The starting design is an 88-residue helical minibinder that lies against a DRBM domain-containing protein from Hydnum rufescens UP504.

Target sequence: MSSSSTPSPAVVAARSHTRLLNNVLQSNRQDLGWKEELVEVSHKPQSIYWNVTAVVDGDPMGSGSAPKLRVAKDRAARETLILLGKIEE

Starting design: LSEEQRRALREFEEYMERQVEAFKRFLRRERERLRRRGLSSEEIDEEIEDLKSGFMLREFAKMRRIQRKHGGSDAFEELIERFWRRLR

The two are predicted to dock like this:
Amino acid sequence: MSSSSTPSPAVVAARSHTRLLNNVLQSNRQDLGWKEELVEVSHKPQSIYWNVTAVVDGDPMGSGSAPKLRVAKDRAARETLILLGKIEE
Amino acid sequence: LSEEQRRALREFEEYMERQVEAFKRFLRRERERLRRRGLSSEEIDEEIEDLKSGFMLREFAKMRRIQRKHGGSDAFEELIERFWRRLR
């Protein structure tokens, strides 16, 4: 039997790293916050991105960047989960 | 700050006040529309976040053009950050 009734970490990751991070931190009764910053990249082509850092109990953790805020947050969440040892690179 | 920069800042701030207030009215209507279409509150919150962040990205682009035109100043960045804090 190769299947399980519980979704694997890979399936959860494919849906949302932000959701997984929130669940992990809630189970530990830890606070999740976000620092969101708009930046302009000077390289070609010129573009504007969101830089996002996940903040756990006031401590900055993983970061991510993307033109869409939701994607930048997901990248920051993924990096945070890696730092917490919850998922692999 | 030069007098030119102060005038540009006042004009941009007044513009942003109008734009943010109009955008907030749009968001209230959009929340109602999405609810009537059957989206869950989680789905609505995600759509609203996308709309807010897209709005701010476009306004940041406008701010950067004005900032460069008038010699640059951290005051423009501080101003846009205050509007993001108000909106998010």

The binder's second helix runs across the target's strand residues Leu38, Val39, Ile48 and Trp50 and its helical Leu69, with help from the third helix. Salt bridges flank this patch, reaching the target's Arg19, Arg70 and Lys73 on one side and Glu36 and Glu40 on the other.

All structures here are computed, and each edit's effect is inferred from a model's assessment of the interface rather than measured. Every mutant is compared with the parent sequence, the best design so far.

Q: Binder Leu57 packs against the target's Leu38 and Ile48, while Ala61 only grazes Ile48. Is binding preserved in the L57F, A61K mutant?

A: No, it is predicted to fall sharply, and the model cannot place the binder reliably. Both replacements are larger and may crowd the surface around Ile48, though neither can be blamed alone.

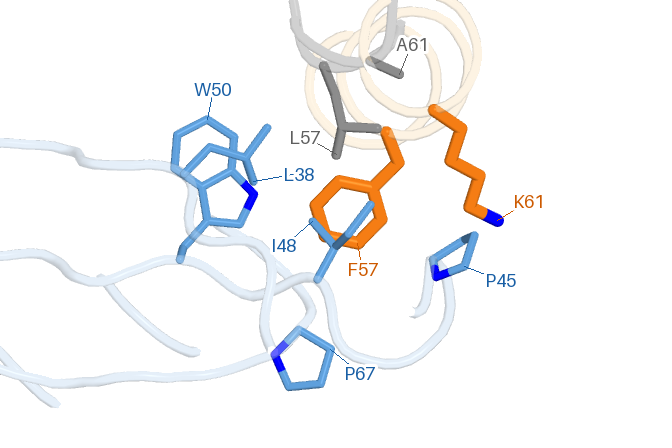
L57F and A61K near target Leu38, Ile48 and Trp50, with old side chains gray, new ones orange and target residues blue. The close-ups each come from a single predicted structure, whose polar contacts are dashed; the text goes by what most predictions agree on, which may be fewer bonds.

Q: Gln19, in the binder's first helix, has no steady contact with the target. If built, would the Q19E mutant beat the parent sequence?

A: Probably not; they are predicted to be even. Binder Arg68 picks up a contact with target His43, but the new glutamate stays off the interface, which likely explains the tie.

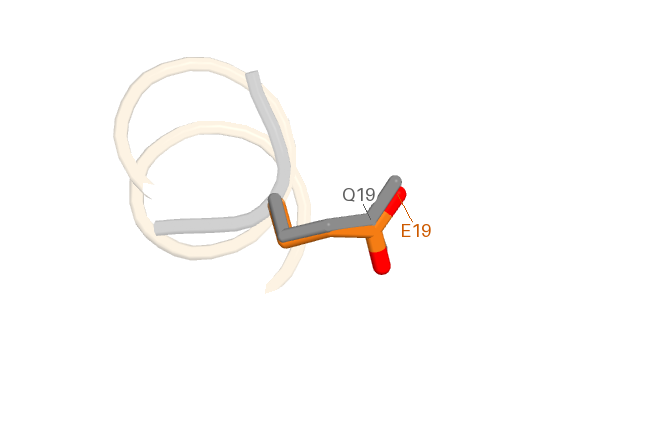
Q19E, with no target residue near enough to draw.

Q: Binder Ser53 sits against the target's Trp50 and Leu69, and Met56 also rests on Trp50. How do S53Q and M56E together change binding?

A: They are expected to erode it badly, leaving no dependable pose. Glutamine may be too long for the serine's space, and glutamate puts a charge against an aromatic face. Either could be responsible.

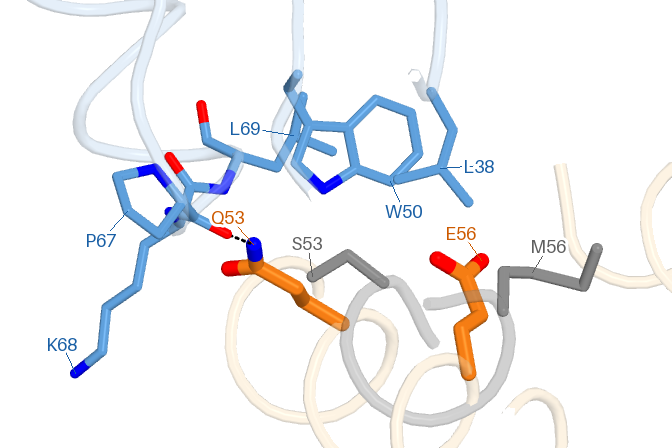
S53Q and M56E near target Leu38, Trp50 and Leu69.

Q: Binder Phe60 covers the target's Leu38, Val39 and Ile48. Does binding survive the F60Y edit?

A: No, the predicted loss is large, and the binder's placement becomes uncertain. The added hydroxyl may be hard to accommodate in this particular parent, but there are no reliable contacts to confirm that.

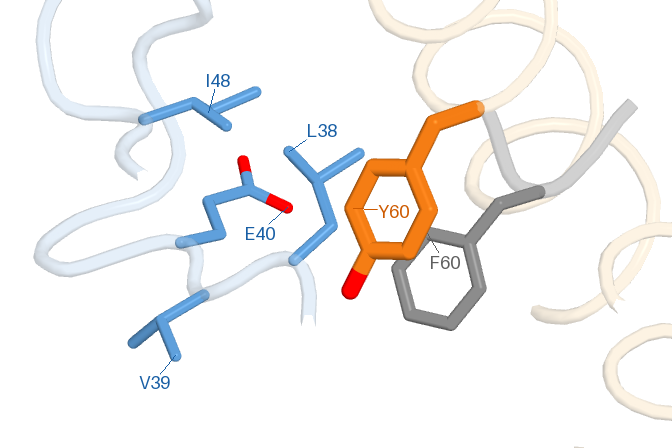
F60Y beside target Leu38, Val39, Glu40 and Ile48.

Q: Trp84, in the binder's third helix, leans on the target's Trp50 and Leu69. Would the W84F mutant outdo the parent sequence?

A: Probably not; it is predicted to fall short. Phenylalanine loses both partners and only brushes target Leu38. Binder Leu57 gains target Pro67, while Phe60 lets go of Val39. Tryptophan's larger ring system seems necessary to span the gap.

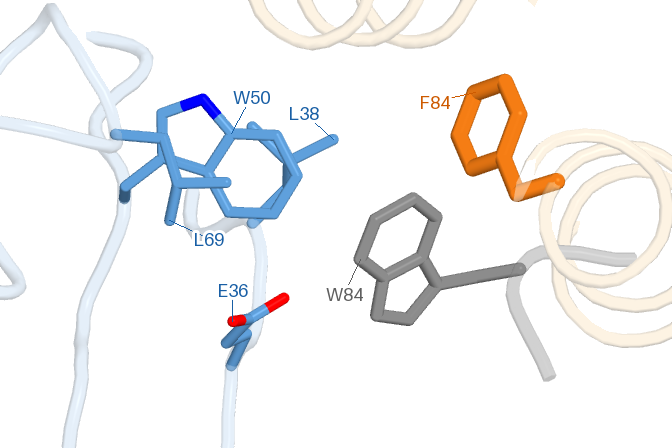
W84F with target Glu36, Leu38, Trp50 and Leu69.

Q: What does F60L do to binding, when leucine replaces the binder ring that lies over target Leu38, Val39 and Ile48?

A: It greatly weakens predicted binding, and no convincing pose emerges. Leucine is hydrophobic too, so the patch probably needs the breadth of a flat ring.

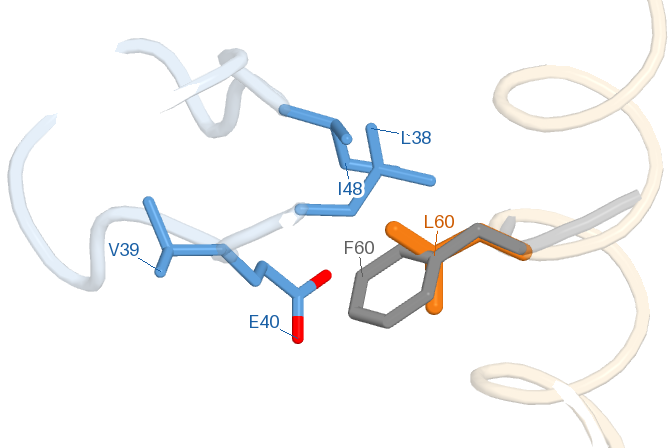
F60L laid onto the parent's pose, beside target Leu38, Val39, Glu40 and Ile48.

Q: Binder Glu49 touches target Leu69 and pairs with Lys73, while Trp84 contacts Trp50 and Leu69. Is binding preserved with E49D and W84R?

A: No, it is predicted to be reduced, and the binder shifts. Asp49 keeps the Lys73 salt bridge and packs against Leu69 and Arg70, but nears the like-charged target Glu36. Arg84 moves to target Leu38, hydrogen bonding to its backbone.

Binder Glu42 reaches target Asn22, and Lys52 reaches Glu36 and Leu69, but Ser53 loses Trp50 and Leu69, and Leu57 loses Leu38. The new contacts apparently fail to repay the lost central packing.

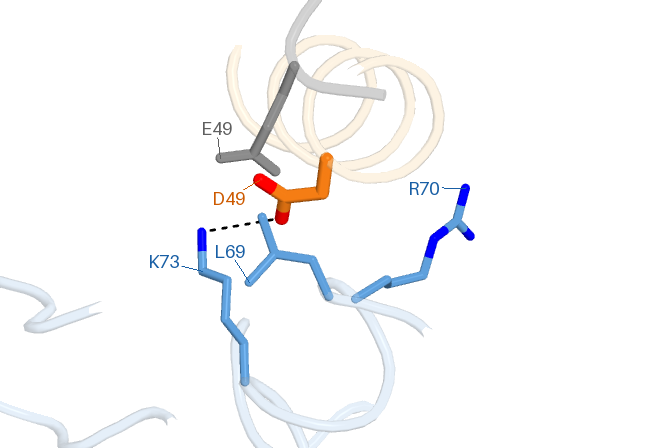
E49D beside target Leu69, Arg70 and Lys73.

Q: Binder Glu46 and Asp50 form salt bridges with target Arg19 and Arg70, respectively. Would a mutant carrying E46D and D50N beat the parent sequence?

A: Probably not; it is predicted to fall far short, with no trustworthy pose. One acid is shortened and the other neutralized, plausibly loosening the hold on these arginines. Their separate effects are unknown.

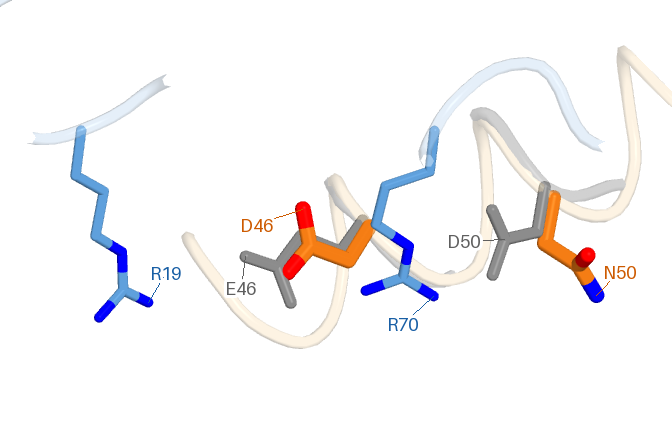
E46D and D50N laid onto the parent's pose, near target Arg19 and Arg70.

Q: Phe23, in the binder's first helix, makes no lasting target contact. How does F23L change binding?

A: It boosts predicted binding, and this mutant becomes the parent sequence. Leu23 does not touch the target either, so contacts cannot explain the gain. Perhaps the binder's own helices fit together better.

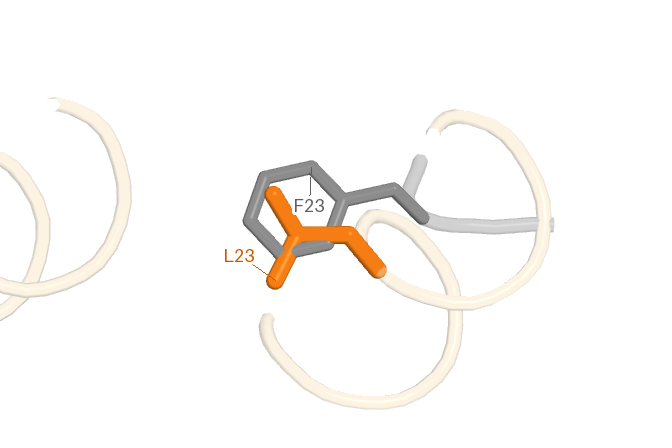
F23L, with no target residue close enough to show.

Q: In the new parent, binder Glu46 pairs with both target Arg19 and Arg70. Is binding preserved in the E46M mutant?

A: Yes, it is essentially preserved in the prediction, and the parent sequence stays. Methionine gives up the salt bridges but packs against Arg70. That packing may compensate, suggesting an acid is optional here.

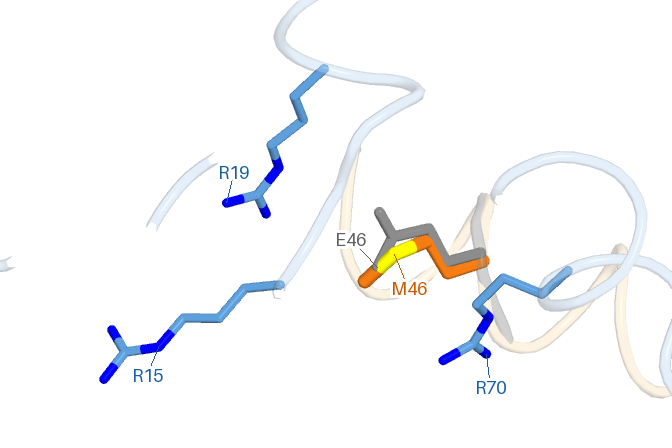
E46M with target Arg15, Arg19 and Arg70.

Q: Binder Glu49 meets target Leu69 and Lys73, and Phe60 meets Leu38, Val39 and Ile48. Would E49S with F60Y improve on the parent sequence?

A: Probably not; predicted binding drops steeply and the pose is unresolved. Serine cannot form the Lys73 salt bridge, but F60Y already fared badly alone, so the serine's share is unclear.

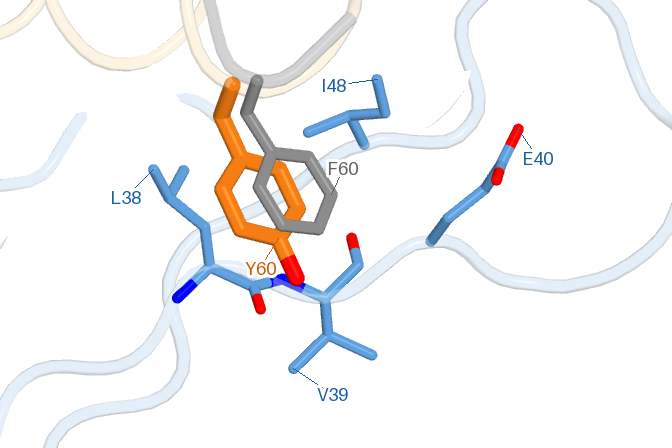
F60Y laid onto the parent's pose, near target Leu38, Val39, Glu40 and Ile48.

Q: Binder Glu46 pairs with target Arg19 and Arg70, and binder Arg68 with target Glu40. What do E46K and R68F do to binding?

A: They are predicted to erode it severely, and the model finds no secure placement. Lysine would face positive arginines, a likely repulsion that methionine avoids, while phenylalanine cannot pair with Glu40. Either or both may matter.

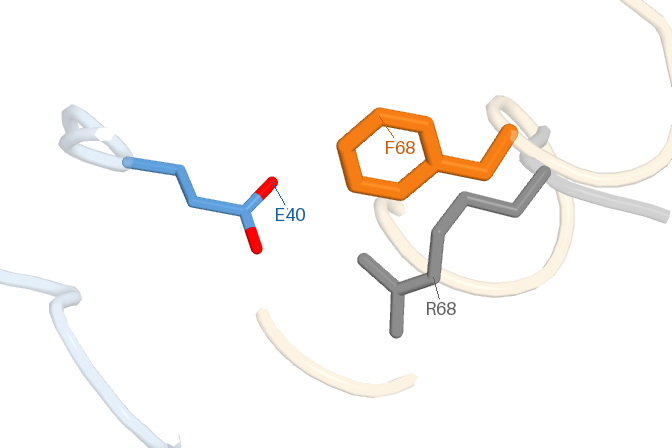
R68F laid onto the parent's pose, beside target Glu40.

Q: Glu4, near the start of the binder, has no steady target partner. Does binding hold up after E4R?

A: Yes, it is predicted to be essentially preserved. Arginine finds no partner either, so the charge reversal probably lies too far away to matter. The edit is not kept.

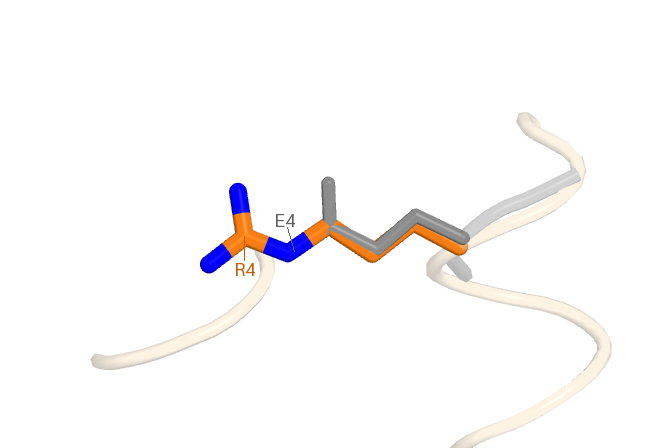
E4R, with no target residue within drawing range.

Q: Binder Glu14, further along the first helix, also lacks a steady target contact. Would the E14R mutant beat the parent sequence?

A: Probably not; the model puts them level, and the parent stays. Arg14 likewise stays clear of the target, so its charge seems to matter little.

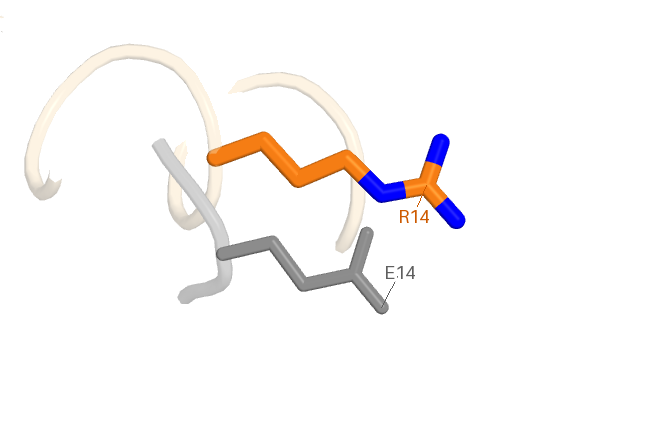
E14R, with no target residue nearby to draw.

Q: Binder Phe60 still lies across target Leu38, Val39 and Ile48. How does F60V affect binding?

A: It erodes predicted binding heavily. Valine touches Leu38 and Ile48 but misses Val39, and added packing between binder Glu46 and target Arg70 does not rescue it. As with leucine, a smaller, nonaromatic side chain seems to cover too little.

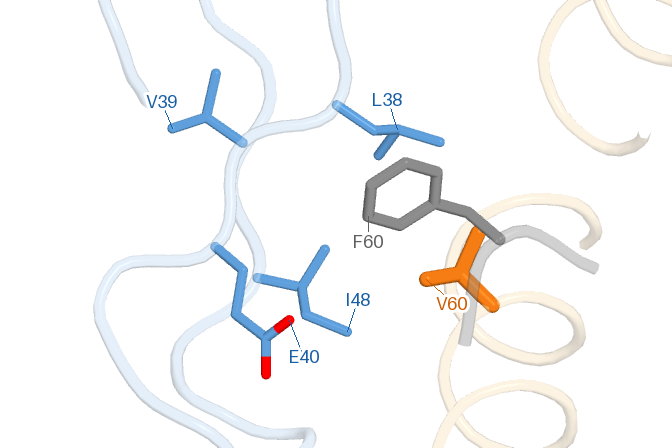
F60V beside target Leu38, Val39, Glu40 and Ile48.

Q: Binder Glu42 forms a salt bridge with target Arg19, while Glu81 in the third helix has no steady target contact. Is binding preserved with E42Y and E81A?

A: It is predicted to be preserved and improved, making this the parent sequence. Tyr42 both hydrogen bonds to Arg19 and packs against it, while Ala81 stays off the target. Binder Glu46 now packs against target Arg70, Phe60 extends to Glu40, and Ala61's backbone hydrogen bonds to target Gln46.

An aromatic ring suits arginine's flat charged group, which may explain the gain, but alanine could also help by favoring the helix.

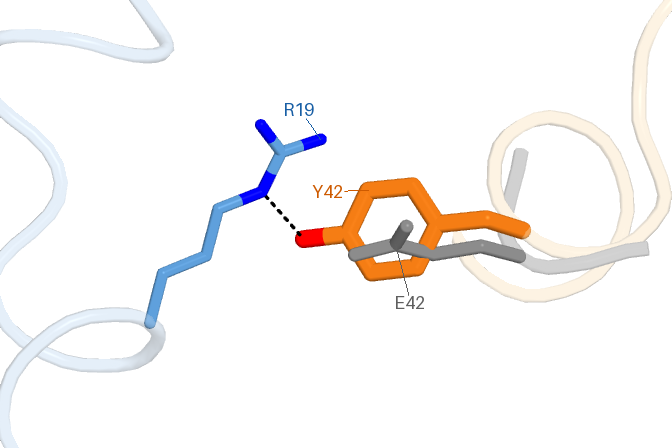
E42Y beside target Arg19.

Q: Binder Phe60 now contacts target Leu38, Val39, Glu40 and Ile48, while binder His70 has no steady partner. Would F60Y with H70Y beat the parent sequence?

A: Probably not; they are predicted to be even, so neither edit is kept. Tyr60 retains the ring's contacts and hydrogen bonds to the backbone of Leu38, while Tyr70 makes no steady contact. Satisfying the hydroxyl may make tyrosine tolerable here, though the contacts do not reveal whether the changed parent or H70Y allows it.

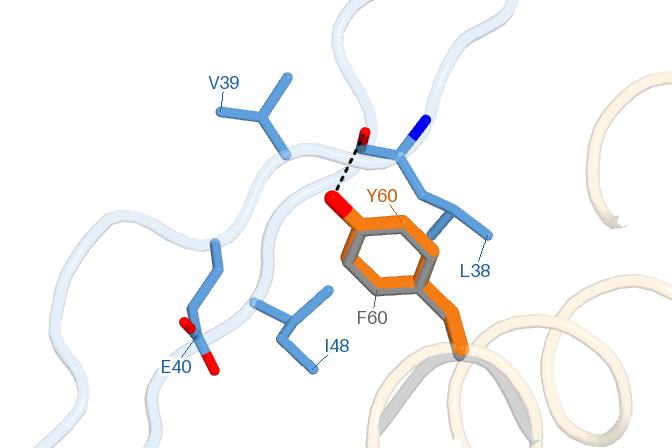
F60Y with target Leu38, Val39, Glu40 and Ile48.

The best design overall carries F23L, E42Y and E81A. It is predicted to bind far better than the starting design, with a confidently modelled interface.

Final design: LSEEQRRALREFEEYMERQVEALKRFLRRERERLRRRGLSSYEIDEEIEDLKSGFMLREFAKMRRIQRKHGGSDAFEELIARFWRRLR

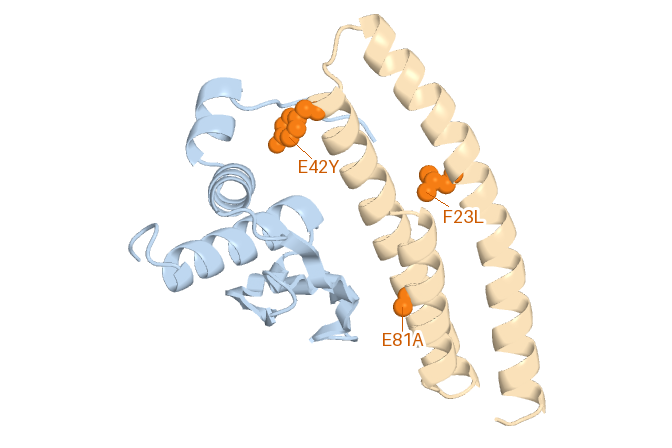
The final complex, with the target pale blue, the binder pale orange and side chains that differ from the start as orange spheres.

The predictions favor a close hydrophobic fit over the target's Leu38, Val39, Ile48, Trp50 and Leu69. On the binder, that means tryptophan at 84 and an aromatic ring at 60, where phenylalanine is safest and tyrosine is tolerated in only one setting. Small Ser53 and Ala61 and nonpolar Met56 and Leu57 are worth keeping, although they were changed only in pairs.

Around that center, the favored design sets Glu46, Glu49 and Asp50 against the target's Arg70 and Lys73, Arg64 and Arg68 against Glu40, and Arg88 against Glu36. Position 46 also accepts methionine. Tyr42 against target Arg19, together with Ala81, is favored, as is Leu23 away from the interface.

The predictions argue against shrinking positions 60 or 84, crowding the central patch with larger or charged side chains, and weakening several flanking salt bridges at once. Adding or reversing charge at binder positions 4, 14 or 19 brings no predicted benefit.